Designing a nanobody against a type II toxin-antitoxin system RelE/ParE family toxin

Target toxin: MIRSFANKQTKNVFLGIREKTVPDHLVTRARAKLDRINYAKELRDLNTPTGNRLERLVGVREERYSIRVSRGWRICFTWKDGDALNVDLNNHYK

Starting nanobody, numbered sequentially like the target: QVQLVESGGGLVQAGDSLRLACAASGITISTYDMGWFRQAPGKEREYIARISSVGSYTYYADSVKGRYTISRDNAKNTAYLQMNSLKPEDTANYYCAAQSRALLEDVGFKADYWGQGTQVTVSS

Here is the predicted structure of the unmutated complex.
Amino acid sequence: MIRSFANKQTKNVFLGIREKTVPDHLVTRARAKLDRINYAKELRDLNTPTGNRLERLVGVREERYSIRVSRGWRICFTWKDGDALNVDLNNHYK
Amino acid sequence: QVQLVESGGGLVQAGDSLRLACAASGITISTYDMGWFRQAPGKEREYIARISSVGSYTYYADSVKGRYTISRDNAKNTAYLQMNSLKPEDTANYYCAAQSRALLEDVGFKADYWGQGTQVTVSS
């Protein structure tokens, strides 16, 4: 379950509140991915669908992961005890 | 004024199918989880199904799993419940409900809005 967000942008996308900084064509897909994180019972649930490209982020102390929303857009989150913390919809370049 | 209006109930035989619709006005359901409940005479209201705001997550109670399918059409501002292989014990008043994402919790469905209900009667 999602317990916290890294920023207001990500929280507003999850709640369905309009965000100018997130392209409209991504909003529905981003909310679908946030739903999967919110309702996931265990981390391996996020291996499906394979387009998620679930990755563990290196160089951080927490168990921090990302899933892909679209080209250039990912959702990053810390996974702890069945919960997602510090959830962050962002456009990191990879 | 927010309204949820159920339709599609009626009298059917055991083994039949029905499709319920829940048409919303006064809200845009694309930002709500939608749920279905039922209440048989003399019994407590039962939480039977949920669909998340964009349809990526569904829940079913064990009593209906495999027989019922919840869906939504956000463009029509409507949620649906497809009920197959109906049994006499499915006889109840069926209610749709809407929950704001701001009220999402681990412990079930906390509705902001309720429909008035539609009766489903399944004869043996």

All structures and effects of edits here are inferred from computation rather than measured.

1. Is Ser53→Gly, in the binder's CDR2 loop, predicted to be favourable or unfavourable for binding? Result: Unfavourable, so the starting design stays. Ser53 only grazes target Arg31, and the variant cannot be placed reliably on the target. So light a contact explains little, though glycine may make the loop too flexible.

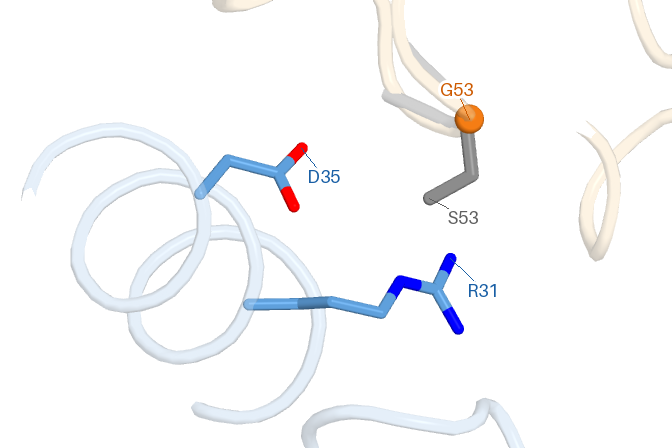
Ser53→Gly near target Arg31 and Asp35, with the old side chain gray, the new one orange and target residues blue. In every panel, a dashed line is a polar contact in that particular model; the text goes by what most predictions agree on, which may be fewer bonds.

2. Would one expect Val54→Pro with Asp106→Tyr to bind less well than the best design so far? Result: Yes, weaker binding is expected, and both edits are dropped. Val54 rests against target Arg31 and Ala32, while Asp106 in CDR3 touches target Met1 and forms a salt bridge with Arg3. The variant's placement is uncertain; proline's constrained backbone or the missing negative charge could be responsible.

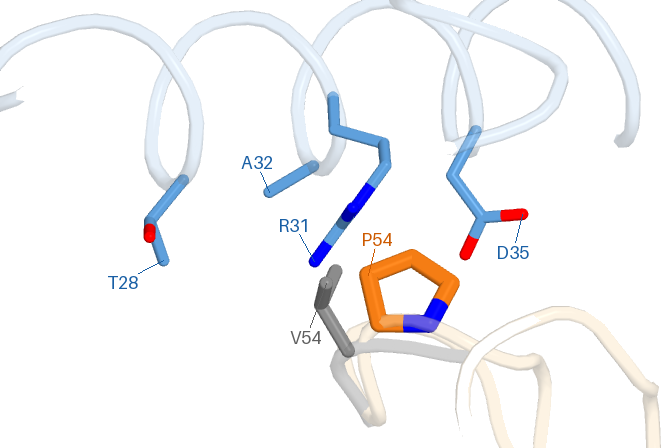
Val54→Pro near target Thr28, Arg31, Ala32 and Asp35.

3. Is Asp33→Val with Asp106→Glu harmful or helpful? Result: Very harmful, by prediction, and neither is kept. No dependable binding geometry emerges. Valine cannot make Asp33's hydrogen bond to target Tyr39, and glutamate, though still negative, may be too long for the salt bridge to target Arg3.

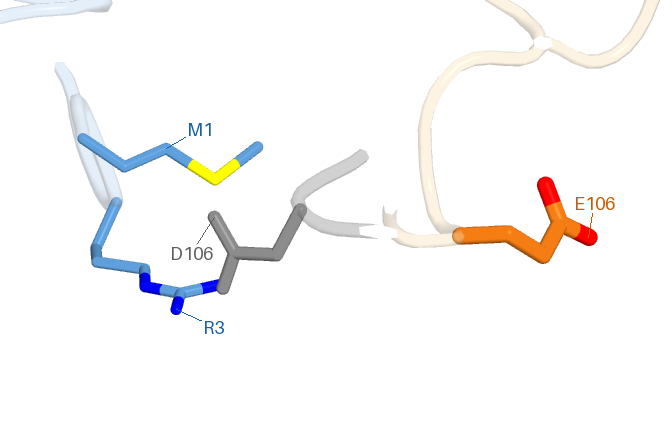
Asp106→Glu laid onto the earlier design's pose, near target Met1 and Arg3.

4. Is the combination of Val54→Phe, Ser56→Ala and Glu105→Lys affinity-enhancing, affinity-reducing or affinity-neutral? Result: Predicted to be affinity-enhancing, and all three carry forward. Phe54 retains valine's contacts with target Arg31 and Ala32, adds Thr28 and Asp35, and makes a backbone hydrogen bond to Asp35. Ser56 touches target Ala32 and hydrogen-bonds to Asp35, whereas Ala56 lies against Asp35 and Arg36 and bonds to Asp35 through its backbone. Position 105 only brushes target Met1 either way. Elsewhere, binder Thr31 and Ser52 gain packing while Arg101 and Leu104 lose some. Fuller coverage of the target helix plausibly helps, but no single edit can be credited.

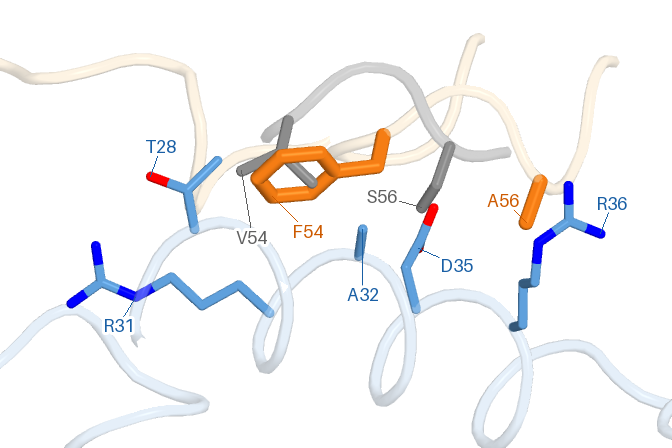
Val54→Phe and Ser56→Ala near target Thr28, Arg31, Ala32, Asp35 and Arg36.

5. Is Phe54→Ile favourable or unfavourable for binding? Result: Strongly unfavourable in the prediction, so Phe54 stays. Its ring spans target Thr28, Arg31, Ala32 and Asp35, while the isoleucine variant has no clear placement. Both are hydrophobic, which suggests that shape matters: a short, branched side chain may not replace a flat ring.

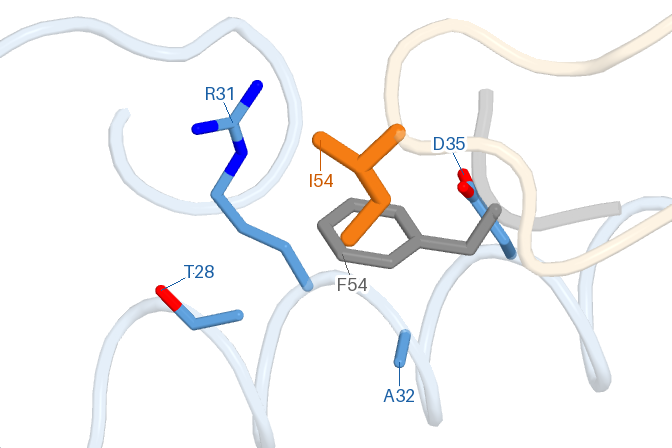
Phe54→Ile near target Thr28, Arg31, Ala32 and Asp35.

6. Is a design with Arg50→Ser, Leu104→Asn and Lys105→Arg expected to bind less well than the best design so far? Result: Yes, much weaker binding is predicted, and the edits are discarded. Beforehand, Leu104 leans on target Arg3, while Arg50 and Lys105 only skim target Tyr39 and Met1, respectively. Losing leucine's nonpolar surface may matter, but the new complex is too uncertain to tell.

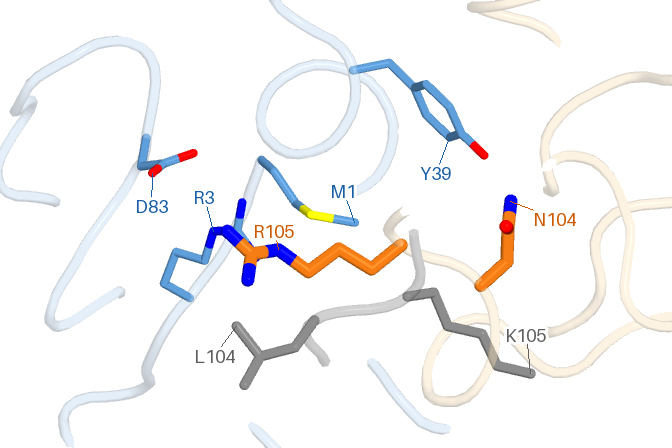
Lys105→Arg and Leu104→Asn laid onto the earlier design's pose, near target Met1, Arg3, Tyr39 and Asp83.

7. Are Thr31→Asp, Asp33→Gly and Phe54→Pro together harmful or helpful? Result: Very harmful, as computed, and none is retained. The design has no reliable pose. The edits put three interactions at risk: binder Thr31 against target Gly16 and Arg31, Asp33's hydrogen bond to target Tyr39, and Phe54's ring on the helix.

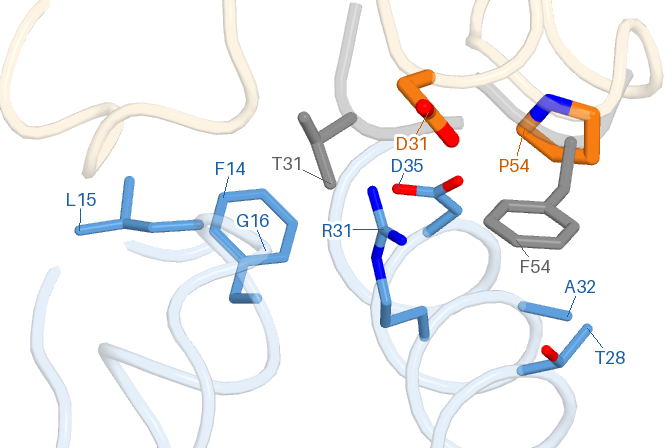
Phe54→Pro and Thr31→Asp near target Gly16, Thr28, Arg31, Ala32 and Asp35.

8. Does Thr31→Ser with Asp112→Gln enhance affinity, reduce it or leave it unchanged? Result: Predicted affinity falls, so the pair is dropped. Thr31 touches target Gly16 and Arg31, but serine, lacking its methyl group, holds no lasting contact. Binder Leu103 also loses target Ile2, while Leu104 gains Met1. Position 112 has no consistent contact in either form, making the threonine's loss the likelier cause.

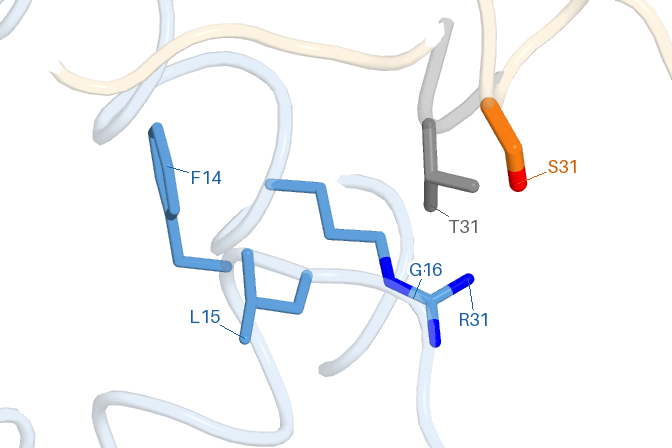
Thr31→Ser near target Phe14, Leu15, Gly16 and Arg31.

9. Is Leu104→Tyr favourable or unfavourable for binding? Result: Unfavourable, as modelled, and leucine stays. Leu104 sits against target Arg3, whereas tyrosine scarcely reaches target Met1, and neighbouring Leu103 loses target Phe5. The larger ring seems to fit this stretch of CDR3 less well.

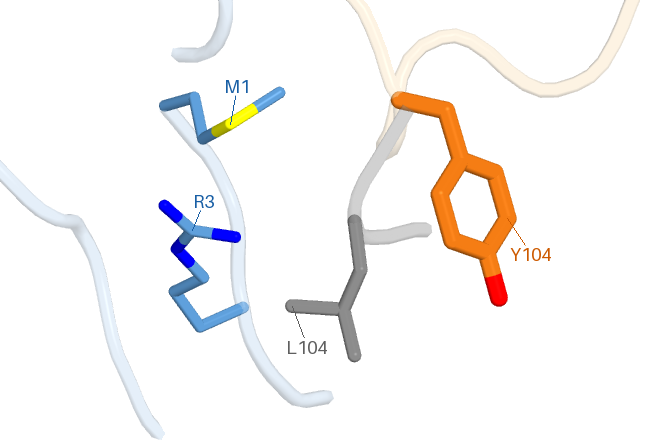
Leu104→Tyr near target Met1 and Arg3.

10. Would one expect Arg50→Lys with Ser53→Gly to bind less well than the best design so far? Result: Yes, weaker binding is expected, and neither edit is kept. Position 50 grazes target Tyr39 either way. Ser53 by now hydrogen-bonds to target Asp35, which glycine merely brushes, and binder Leu103 loses target Ile2. The missing hydroxyl or a looser loop may be responsible; looseness would also fit design 1.

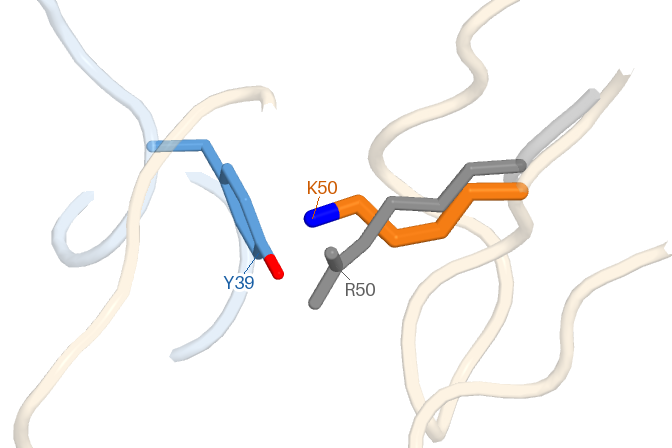
Arg50→Lys near target Tyr39.

11. Are Ser53→Ile, Phe54→Tyr and Leu104→Arg together harmful or helpful? Result: Predicted to be very harmful, so all are rejected. The new contacts cannot be trusted, but the old ones suggest reasons. Isoleucine has no hydroxyl to offer target Asp35, tyrosine adds a polar group to the ring lying on the helix, and arginine brings positive charge to a position beside target Arg3.

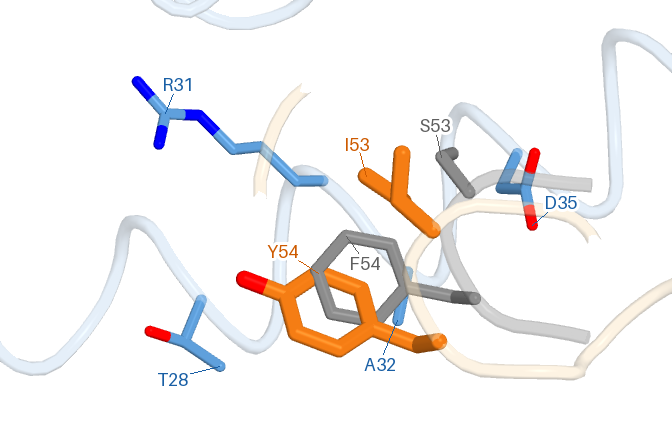
Phe54→Tyr and Ser53→Ile near target Thr28, Arg31, Ala32 and Asp35.

12. Is the set Thr31→Tyr, Ser52→Thr and Leu104→Val affinity-enhancing, affinity-reducing or affinity-neutral? Result: Sharply affinity-reducing by prediction, and it is set aside. No convincing pose is found. Tyrosine may crowd target Gly16 and Arg31, threonine may disturb Ser52's contacts with target Asp35 and Tyr39, and valine may fall short of target Arg3.

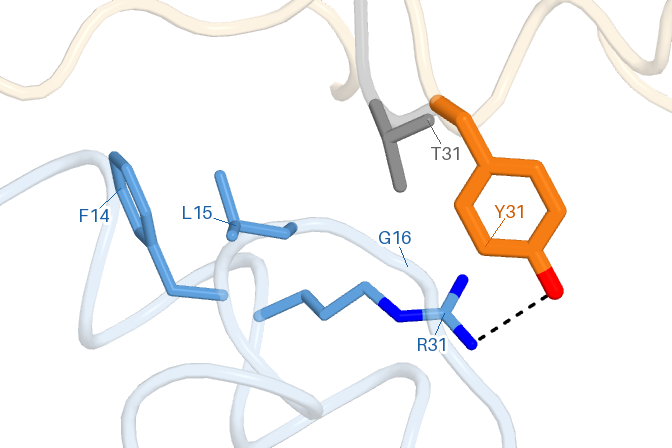
Thr31→Tyr near target Phe14, Leu15, Gly16 and Arg31.

13. Is Arg101→Leu with Asp112→Gln favourable or unfavourable for binding? Result: Favourable in the prediction, and both carry forward. Leucine, like arginine, rests on target Phe14, and position 112 still makes no lasting contact. Binder Thr31 loses target Arg31, and Leu103 loses target Ile2 and Phe5, so the contacts alone do not explain the gain. An uncharged side chain may better suit the hydrophobic surface around Phe14.

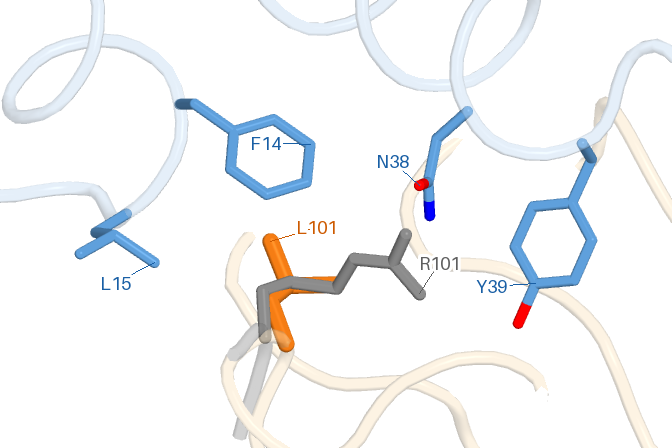
Arg101→Leu near target Phe14, Leu15, Asn38 and Tyr39.

14. Is a design with Leu101→Arg and Leu104→Gly expected to bind less well than the best design so far? Result: Yes, far weaker binding is predicted, and both leucines stay. Position 101 keeps target Phe14, and position 104 only skims the target's N-terminus before and after. Binder Thr31 and Leu103 even regain target Arg31 and Phe5, so the contacts leave the drop unexplained. The restored charge or glycine's flexibility could contribute.

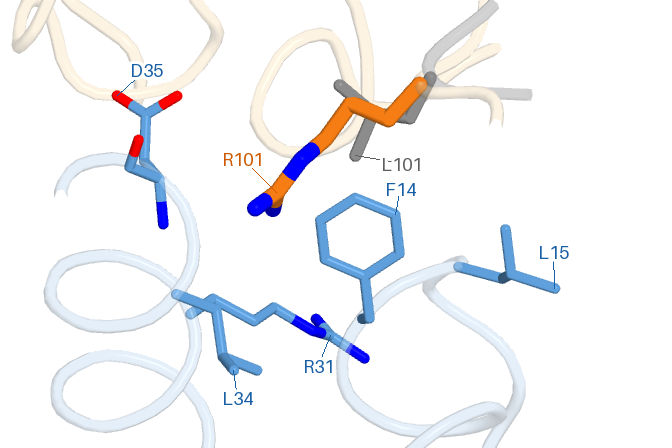
Leu101→Arg near target Phe14, Leu15, Arg31, Leu34 and Asp35.

15. Is Phe54→Trp with Ala56→Leu harmful or helpful? Result: Very harmful, as computed, and neither is adopted. Phe54 already lies along the target helix, and Ala56 sits against its Asp35 and Arg36. The variant cannot be positioned with confidence, perhaps because the added bulk holds the loop's backbone away from Asp35.

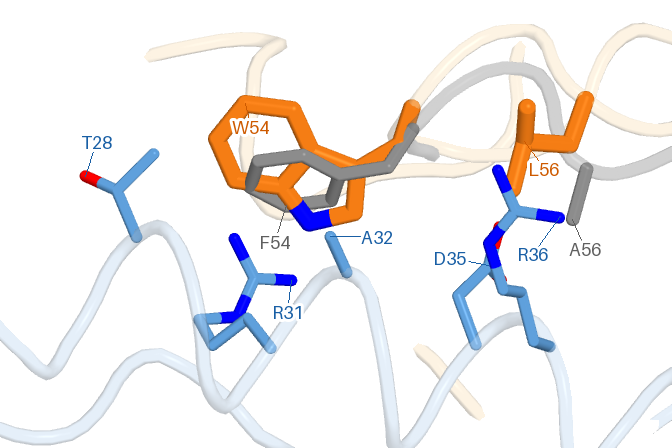
Phe54→Trp and Ala56→Leu near target Thr28, Arg31, Ala32, Asp35 and Arg36.

16. Does Gly55→Ser enhance affinity, reduce it or leave it unchanged? Result: Predicted affinity falls steeply, so glycine stays. Gly55 makes a backbone hydrogen bond to target Asp35, and the serine variant's pose is unresolved. Glycine allows backbone angles that other residues resist, and this turn may need them.

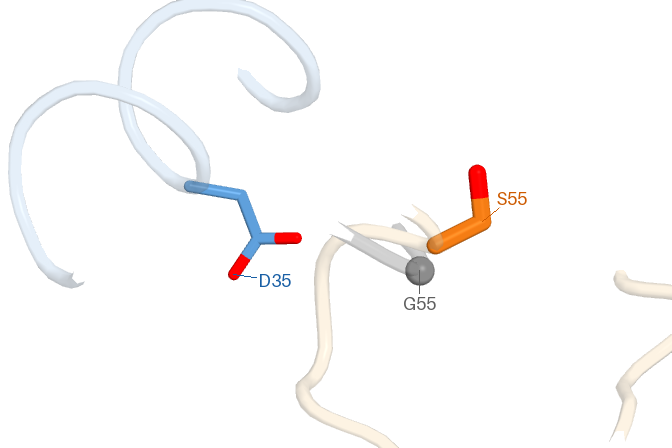
Gly55→Ser laid onto the earlier design's pose, near target Asp35.

17. Is Leu101→Ile favourable or unfavourable for binding? Result: Favourable, as modelled, and this becomes the best design so far. Leucine touches target Phe14, while isoleucine reaches both Phe14 and Leu15. Branching closer to the backbone appears to fit this hydrophobic patch better, even though binder Phe54 loses target Thr28.

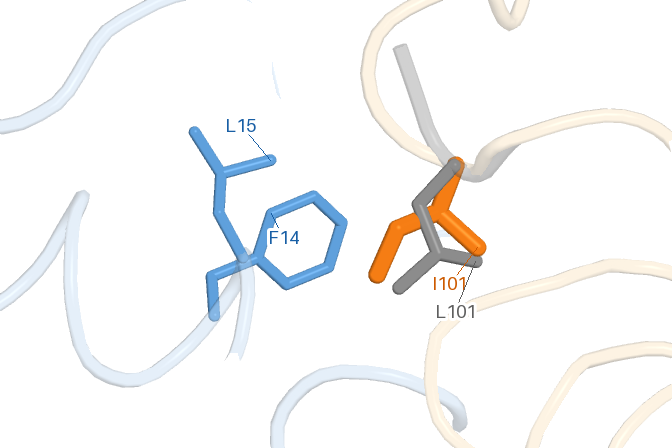
Leu101→Ile near target Phe14 and Leu15.

18. Would one expect Ala56→Gly to bind less well than the best design so far? Result: Yes, much weaker binding is expected, and alanine stays. Glycine keeps the backbone hydrogen bond to target Asp35 but loses the packing against Asp35 and Arg36. Alanine's methyl group probably fills a small space there and may also steady the loop.

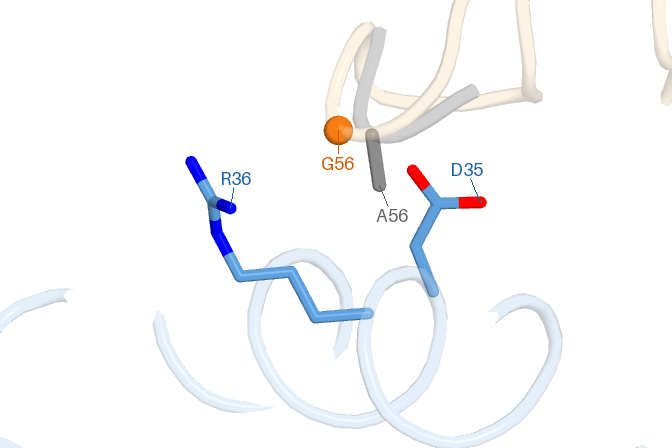
Ala56→Gly near target Asp35 and Arg36.

The best design overall is design 17, which has a confidently modelled interface and is predicted to bind far better than the start. It carries Val54→Phe, Ser56→Ala, Arg101→Ile, Glu105→Lys and Asp112→Gln.

Final sequence: QVQLVESGGGLVQAGDSLRLACAASGITISTYDMGWFRQAPGKEREYIARISSFGAYTYYADSVKGRYTISRDNAKNTAYLQMNSLKPEDTANYYCAAQSIALLKDVGFKAQYWGQGTQVTVSS

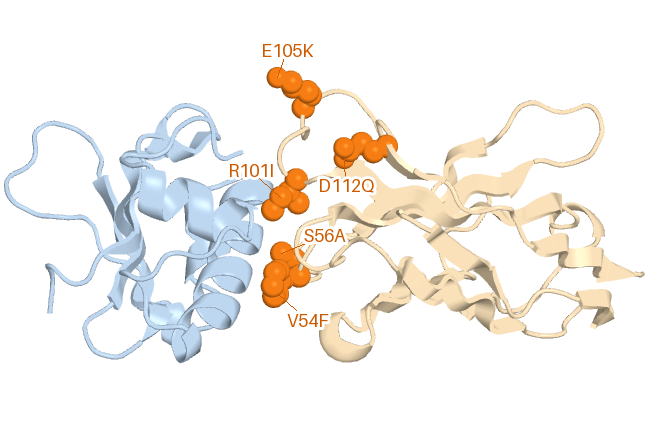
The whole final complex, with the target pale blue, the binder pale orange and side chains that differ from the start as orange spheres.

The predictions favour a binder whose CDR2 loop gathers around target Asp35, with hydrogen bonds from Ser52 and Ser53 and from the backbone of residues 54 to 56. They prefer phenylalanine at 54 against target Arg31, Ala32 and Asp35, glycine at 55, and alanine at 56 against target Asp35 and Arg36. At binder position 101, they prefer hydrophobic isoleucine on target Phe14 and Leu15. Target Tyr39 is a further anchor, with a hydrogen bond to binder Asp33 and packing from Ser52, Tyr57 and Leu104. Binder Lys105 and Gln112 arrive alongside other edits and have no demonstrated benefit of their own.

Single edits to the binder argue against glycine at 53 or 56, isoleucine at 54, serine at 55 and tyrosine at 104. With less certainty, because the edits come in groups, the predictions also disfavour proline, tyrosine or tryptophan at 54, extra bulk at 52, 53 or 56, and the replacements tried for Thr31, Asp33, Arg50, Leu104 and Asp106.